The target is Imm1, an immunity protein from Streptomycetaceae, and the sequence used here may be a single domain of it. The binder is a helical miniprotein of 94 residues.

Target sequence: MTSTAPPSNDTAVEAIRTSLADGGHDPGEFLVLSLGAGPRHVIVRYNPDDDSWAQEPEHCAAYALALQHAGWGRALDLESLVLIPDVPLGAEPGRYIATWQIDVDGDDAAGAATEARERQLDPGVTEALWTLTDHVGRTTAVTTSDHTRP

Starting binder: SDKEVLKSLVKEEYQDEVIEFYNELKDAYEKAKESVKNGGKKSKKKRAKDRKAFLDKLDLLLAFVASNAKDDFTVDDIEKVVKIYQGLKKKILQ

The site includes the target's strand residues L33, L35, H41, I43, R45, L83 and P85, and its helix residues W53 and E56. Around them lie loops, including the acidic stretch from N47 to S52 and the segment from L76 to L81. The binder faces this surface with its third and fourth helices.

Nothing here is measured: all structures and outcomes come from computational prediction. Each round mutates the reference, meaning the best design so far, and is compared with it.

## Round 1: K89->Q

Binder K89, in helix 4, forms a salt bridge with target E56. It also rests against target S80 and hydrogen bonds to its backbone. Suppose K89->Q were present: would the binder be predicted to bind more poorly?

Result: Yes, far more poorly. The model cannot place the mutant on the target with confidence, so its contacts are unknown. Glutamine is shorter and uncharged, which suggests that lysine's reach and positive charge matter beside target E56. K89 stays.

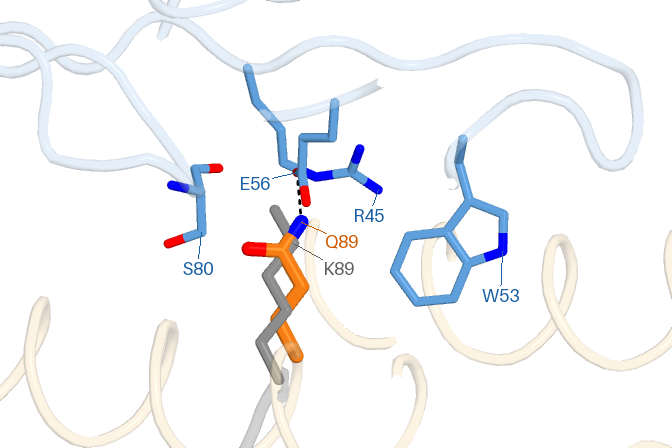
Binder K89->Q with target R45, W53, E56 and S80, showing the old side chain in gray, the new one in orange and target residues in blue. Here and below, any dashes link polar atoms that lie close in one sampled model; the description keeps to bonds found in a majority of the models.

## Round 2: D71->S

Binder D71 lies in a loop and makes no lasting contact with the target. Would you expect D71->S to loosen the binder's hold?

Result: No, the predicted hold is about the same. Serine also stays clear of the target, so the lost charge probably matters little here. The reference keeps D71.

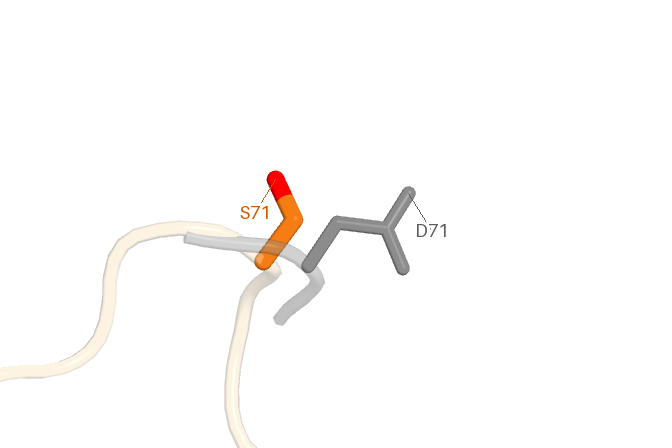
Binder D71->S, with no target residue near enough to draw.

## Round 3: R51->N

Binder R51, in helix 3, lies against target D51 and forms a salt bridge with it. Is predicted binding preserved, improved or reduced following R51->N?

Result: Reduced. Asparagine only grazes target D51, and the binder shifts. Binder Q86 comes to rest on target S80, while binder V75 leaves target P85. A short, neutral side chain seems a poor substitute for arginine beside this acidic loop, and the mutation is dropped.

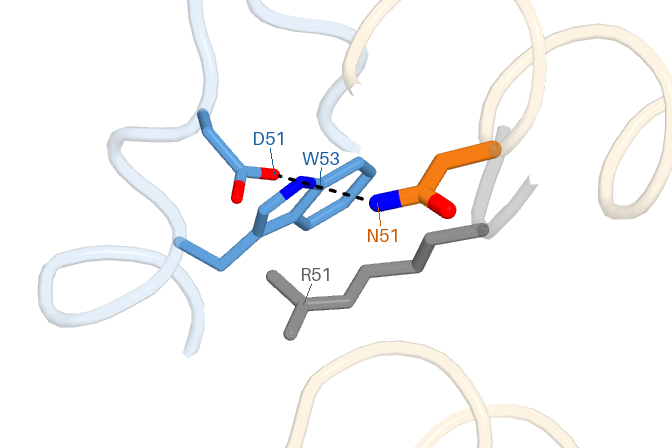
Binder R51->N with target D51 and W53.

## Round 4: Y85->L

Binder Y85, in helix 4, leans on target L81. What is the predicted verdict on Y85->L?

Result: Detrimental. No reliable bound arrangement emerges, so there are no new contacts to inspect. Leucine is hydrophobic but smaller than tyrosine, and this version of the interface may depend on the ring to fill the space by target L81. Y85 is retained.

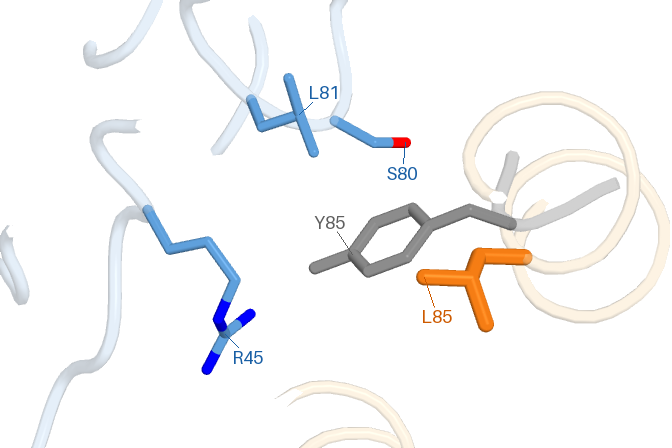
Binder Y85->L with target R45, S80 and L81.

## Round 5: D59->W

Binder D59, in helix 3, sits against target L33 and R45 and forms a salt bridge with the arginine. Is D59->W bad news for predicted binding?

Result: No, it is good news. Tryptophan spreads across target L31, L33, I43, V44 and R45. Binder A63 now meets target L33, and the backbone of binder L55 hydrogen bonds to target R45. Binder L62 loses its packing on target L35, as does binder V75 on target P85.

This strand surface is largely hydrophobic, so covering it with an aromatic ring is probably worth more than the lost salt bridge. Binder D56 also offers target R45 an acidic partner. The W59 design becomes the reference.

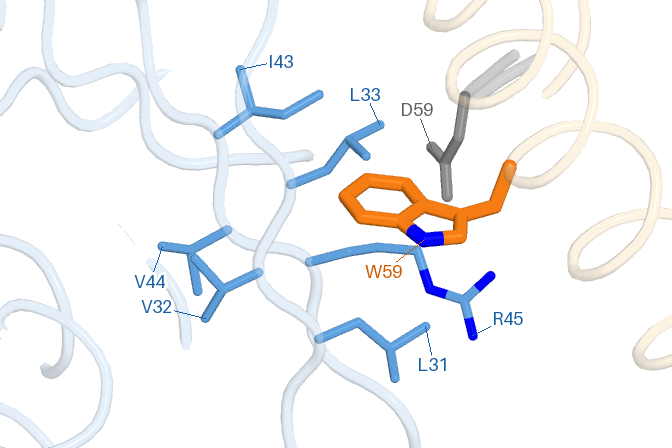
Binder D59->W with target L31, V32, L33, I43, V44 and R45.

## Round 6: T74->I

Binder T74 sits in the loop before helix 4 and has no persistent contact with the target. How would you summarise the predicted binding consequence of T74->I?

Result: Enhanced binding. Isoleucine makes no lasting contact either, so the contacts do not explain the gain. An effect on the binder's own loop is possible but unproven. I74 joins W59 in the reference.

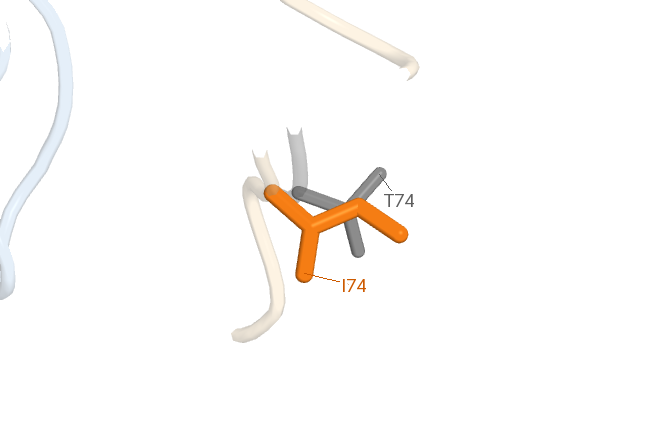
Binder T74->I, with no target residue within drawing range.

## Round 7: R51->K and D56->E

Both positions are in helix 3. Binder R51 forms a salt bridge with target D51, and binder D56 forms one with target R45. Suppose R51->K and D56->E were both present: would the model give a poorer binder?

Result: Yes, a much poorer one. Lysine keeps the packing and salt bridge with target D51, but the new glutamate finds no steady partner. Binder K52 loses its hydrogen bond to target N47, though it also moves away from the like charge of target R45.

The broken salt bridge to target R45 is a plausible cause, but the mutations come together and neither can be blamed alone. Preserving charge evidently does not guarantee preserving contacts. Both are discarded.

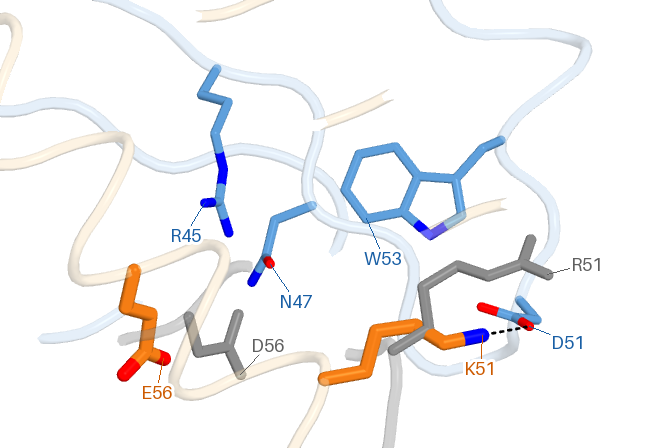
Binder R51->K and D56->E with target R45, N47, D51 and W53.

## Round 8: V75->P

Binder V75, at the start of helix 4, only brushes target H41 and D86. Would you expect V75->P to loosen the binder's hold?

Result: No, the modelled hold is essentially unchanged. Proline has no steady contact with the target. There is little to lose here, and proline is often tolerated in the first turn of a helix. With no clear gain, V75 stays.

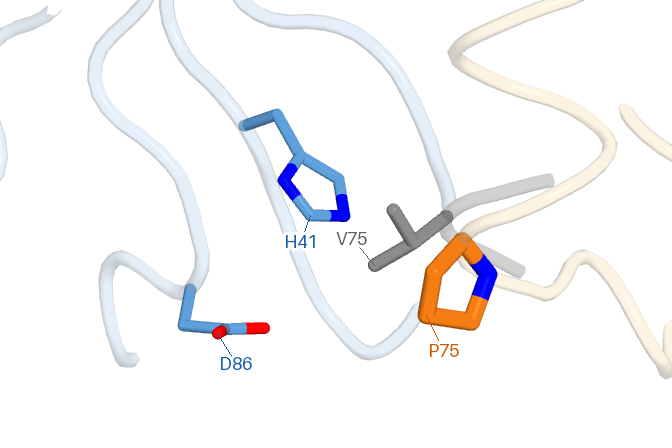
Binder V75->P with target H41 and D86.

## Round 9: R51->I

In the reference, binder R51 still lies against target D51 and pairs with its charge. Does the prediction show binding preserved, improved or reduced following R51->I?

Result: Greatly reduced. Isoleucine packs against target W53 instead. Binder R47 takes up a salt bridge with target D51, and binder A48 meets target D50, but these do not compensate.

Asparagine, isoleucine and lysine (the last alongside another mutation) have all fared worse here. Arginine's length and broad hydrogen-bonding tip may suit the loop in a way that charge alone does not. R51 is kept.

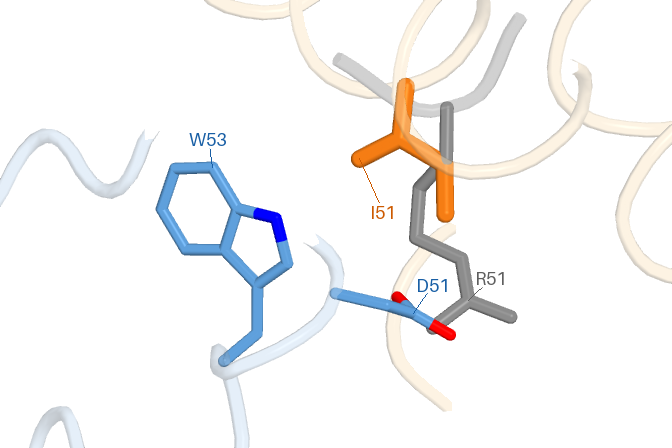
Binder R51->I with target D51 and W53.

## Round 10: A66->E

Binder A66, in helix 3, sits against target L35. What verdict does the model give on A66->E?

Result: Detrimental. Glutamate keeps the contact with target L35 and adds a hydrogen bond to the backbone of target G36. That bond may not repay the cost of drawing a charged group out of water and placing it beside a leucine. The reference keeps alanine.

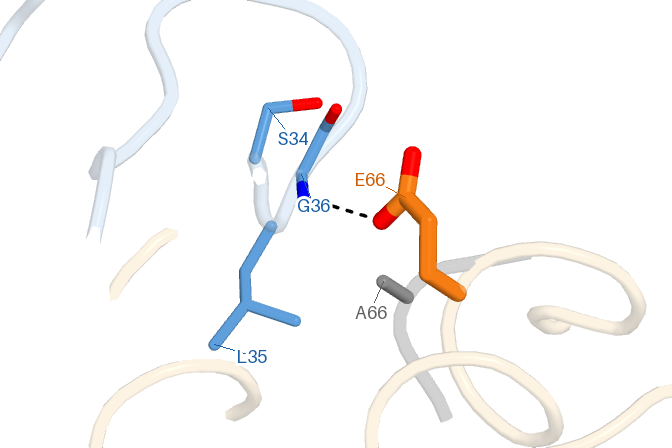
Binder A66->E with target S34, L35 and G36.

## Round 11: K52->H

Binder K52, in helix 3, hydrogen bonds to target N47 and rests on target P48, but it also lies near the like charge of target R45. Is K52->H bad news for computed binding?

Result: Yes, very bad news. Histidine hydrogen bonds to the backbone of target P48 and lies against target W53, while binder I78 loses its packing on target L35. A flexible, positive lysine probably suits this acidic loop better than a shorter, mostly neutral ring, even with target R45 nearby. K52 remains.

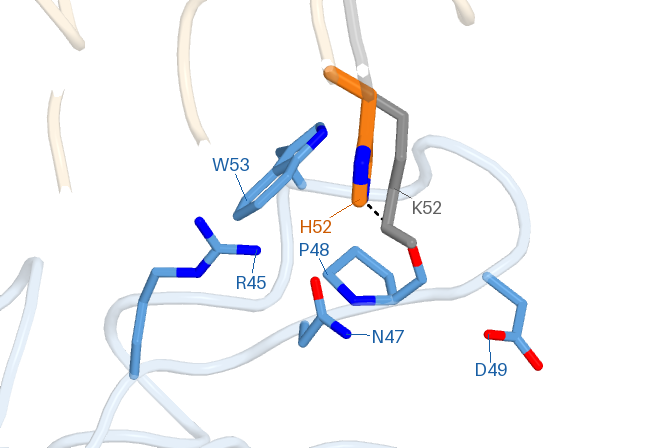
Binder K52->H with target R45, N47, P48, D49 and W53.

## Round 12: L62->F

Binder L62, in helix 3, makes only glancing contact with target L33, L35 and I43. In summary, what does L62->F do to predicted binding?

Result: It sharply reduces binding. Phenylalanine merely skims target L33 and L35, and binder W59 loses its contact with target V44. The added bulk brings no firmer packing and may disturb the tryptophan one helical turn away. L62 is retained.

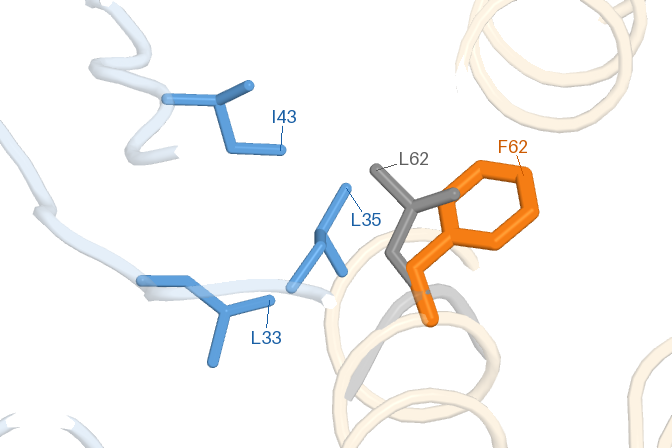
Binder L62->F with target L33, L35 and I43.

## Round 13: Y85->L

This mutation returns in a reference that now carries W59 and I74, where binder Y85 rests on target R45 as well as L81. Suppose Y85->L were present here: would a poorer binder be predicted?

Result: No, it is about as good as before. Leucine has no steady target contact, and the binder shifts. Binder W59 leaves target L31 and reaches target S80 and L81, while binder L62 settles on target L35. The backbone of binder L55 loses its hydrogen bond to target R45, and binder K52 moves away from that arginine.

Tryptophan appears to cover the surface that tyrosine vacates, something the aspartate of round 4 could hardly do. A mutation's effect can thus depend on its neighbours. The reference keeps Y85.

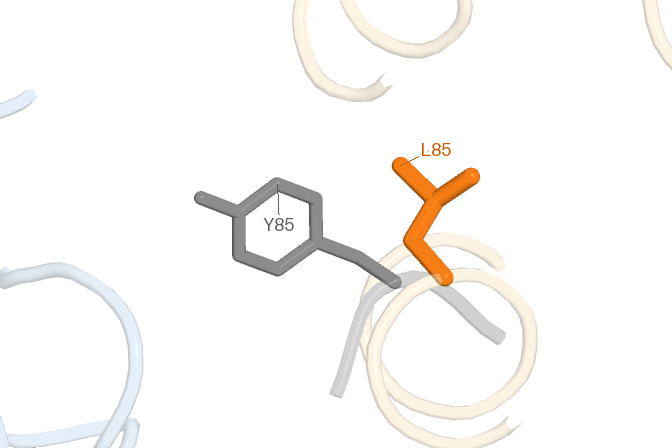
Binder Y85->L, with the old binder laid onto the new pose and no target residue near enough to draw.

## Round 14: L55->Q and Y85->R

Binder L55, in helix 3, packs against target W53, and its backbone hydrogen bonds to target R45. Binder Y85 lies on target R45 and L81. Would you expect L55->Q with Y85->R to loosen the binder's hold?

Result: Yes, the predicted hold loosens greatly. Both new side chains engage target E56, glutamine by a hydrogen bond and arginine by a salt bridge. The binder shifts, bringing its R51 onto target W53 and its V75 onto target P85. Binder R51 loses its salt bridge with target D51, and binder W59 leaves target L31 and V32.

The new polar contacts may pull the binder away from better packing, though the separate effects of the mutations are unknown. Neither is carried forward.

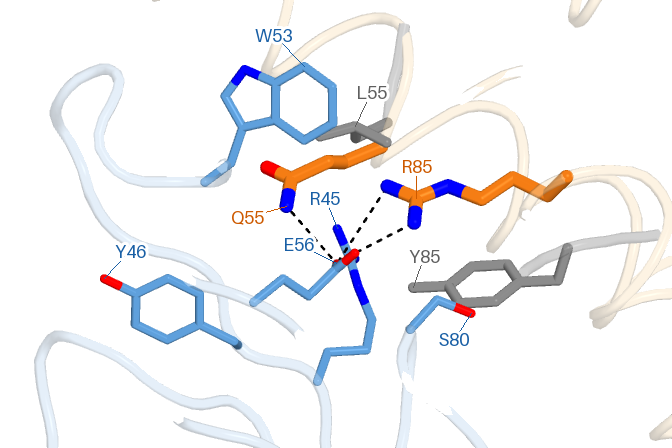
Binder L55->Q and Y85->R, with the old binder laid onto the new pose, beside target R45, Y46, W53, E56 and S80.

## Round 15: L55->S and W59->F

Binder L55 contacts target W53 and, through its backbone, target R45. Binder W59 covers target L31, V32, L33, I43, V44 and R45. Is predicted binding preserved, improved or reduced following L55->S with W59->F?

Result: Improved. Serine hydrogen bonds to target R45, and phenylalanine keeps the packing on target L33, I43 and R45. The binder shifts along the acidic loop. Binder R47 takes over the salt bridge with target D51 from binder R51, which now hydrogen bonds to the backbone of target P48. Binder A48 meets target D50, and binder K52 leaves target N47 and the like charge of target R45.

The smaller pair may let helix 3 sit more comfortably while keeping an aromatic ring on the strands. Neither mutation is tested alone, so the credit belongs to the pair, and both are kept.

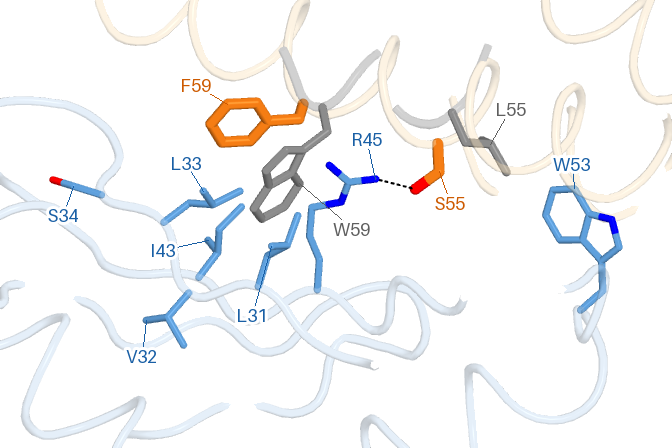
Binder L55->S and W59->F with target L31, V32, L33, S34, I43, R45 and W53.

## The final design

The best design overall comes from round 15 and differs from the start by L55->S, D59->F and T74->I. It is predicted to bind far better than the starting binder, and its interface is modelled with confidence.

Final binder: SDKEVLKSLVKEEYQDEVIEFYNELKDAYEKAKESVKNGGKKSKKKRAKDRKAFSDKLFLLLAFVASNAKDDFIVDDIEKVVKIYQGLKKKILQ

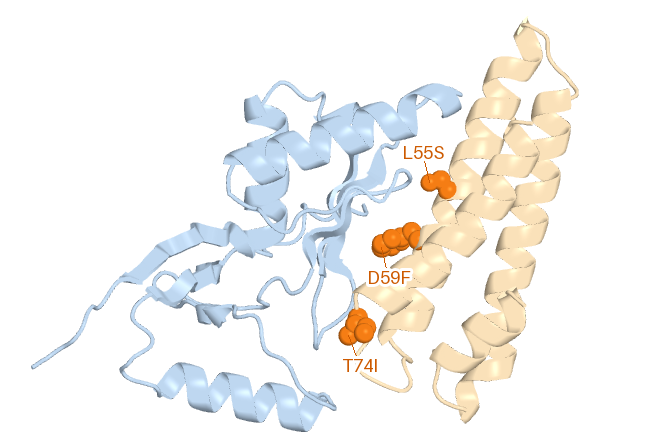
The whole final complex, with the target in pale blue, the binder in pale orange and the side chains that differ from the start as orange spheres.

## What this target wants

On the target's strands, the predictions favor an aromatic side chain at binder position 59, covering target L33, I43 and R45. Nearby, they favor alanine over glutamate at binder 66 and leucine over phenylalanine at binder 62. Target R45 also takes polar partners, with a salt bridge from binder D56 and a hydrogen bond from binder S55, a residue tested only together with F59.

At the target's acidic loop, the predictions favor long, positive side chains. In the final model, binder R47 pairs with target D51, binder K52 pairs with target D49, and binder R51 hydrogen bonds to the loop's backbone. On helix 4, they favor binder K89, which pairs with target E56.

Binder F54 and L93 pack on target W53, and binder I78 on target L35, H41 and L83, although these positions are untested. Isoleucine is favored at binder 74 for reasons the contacts do not reveal. Binder positions 71 and 75 tolerate the substitutions tried, while the need for binder Y85 depends on the surrounding design.

The predictions argue against replacing binder R51, K52 or K89, adding bulk at binder 62, or placing an acid against target L35. They also counsel caution with a new hydrogen bond or salt bridge, since several designs gain one and still fare worse.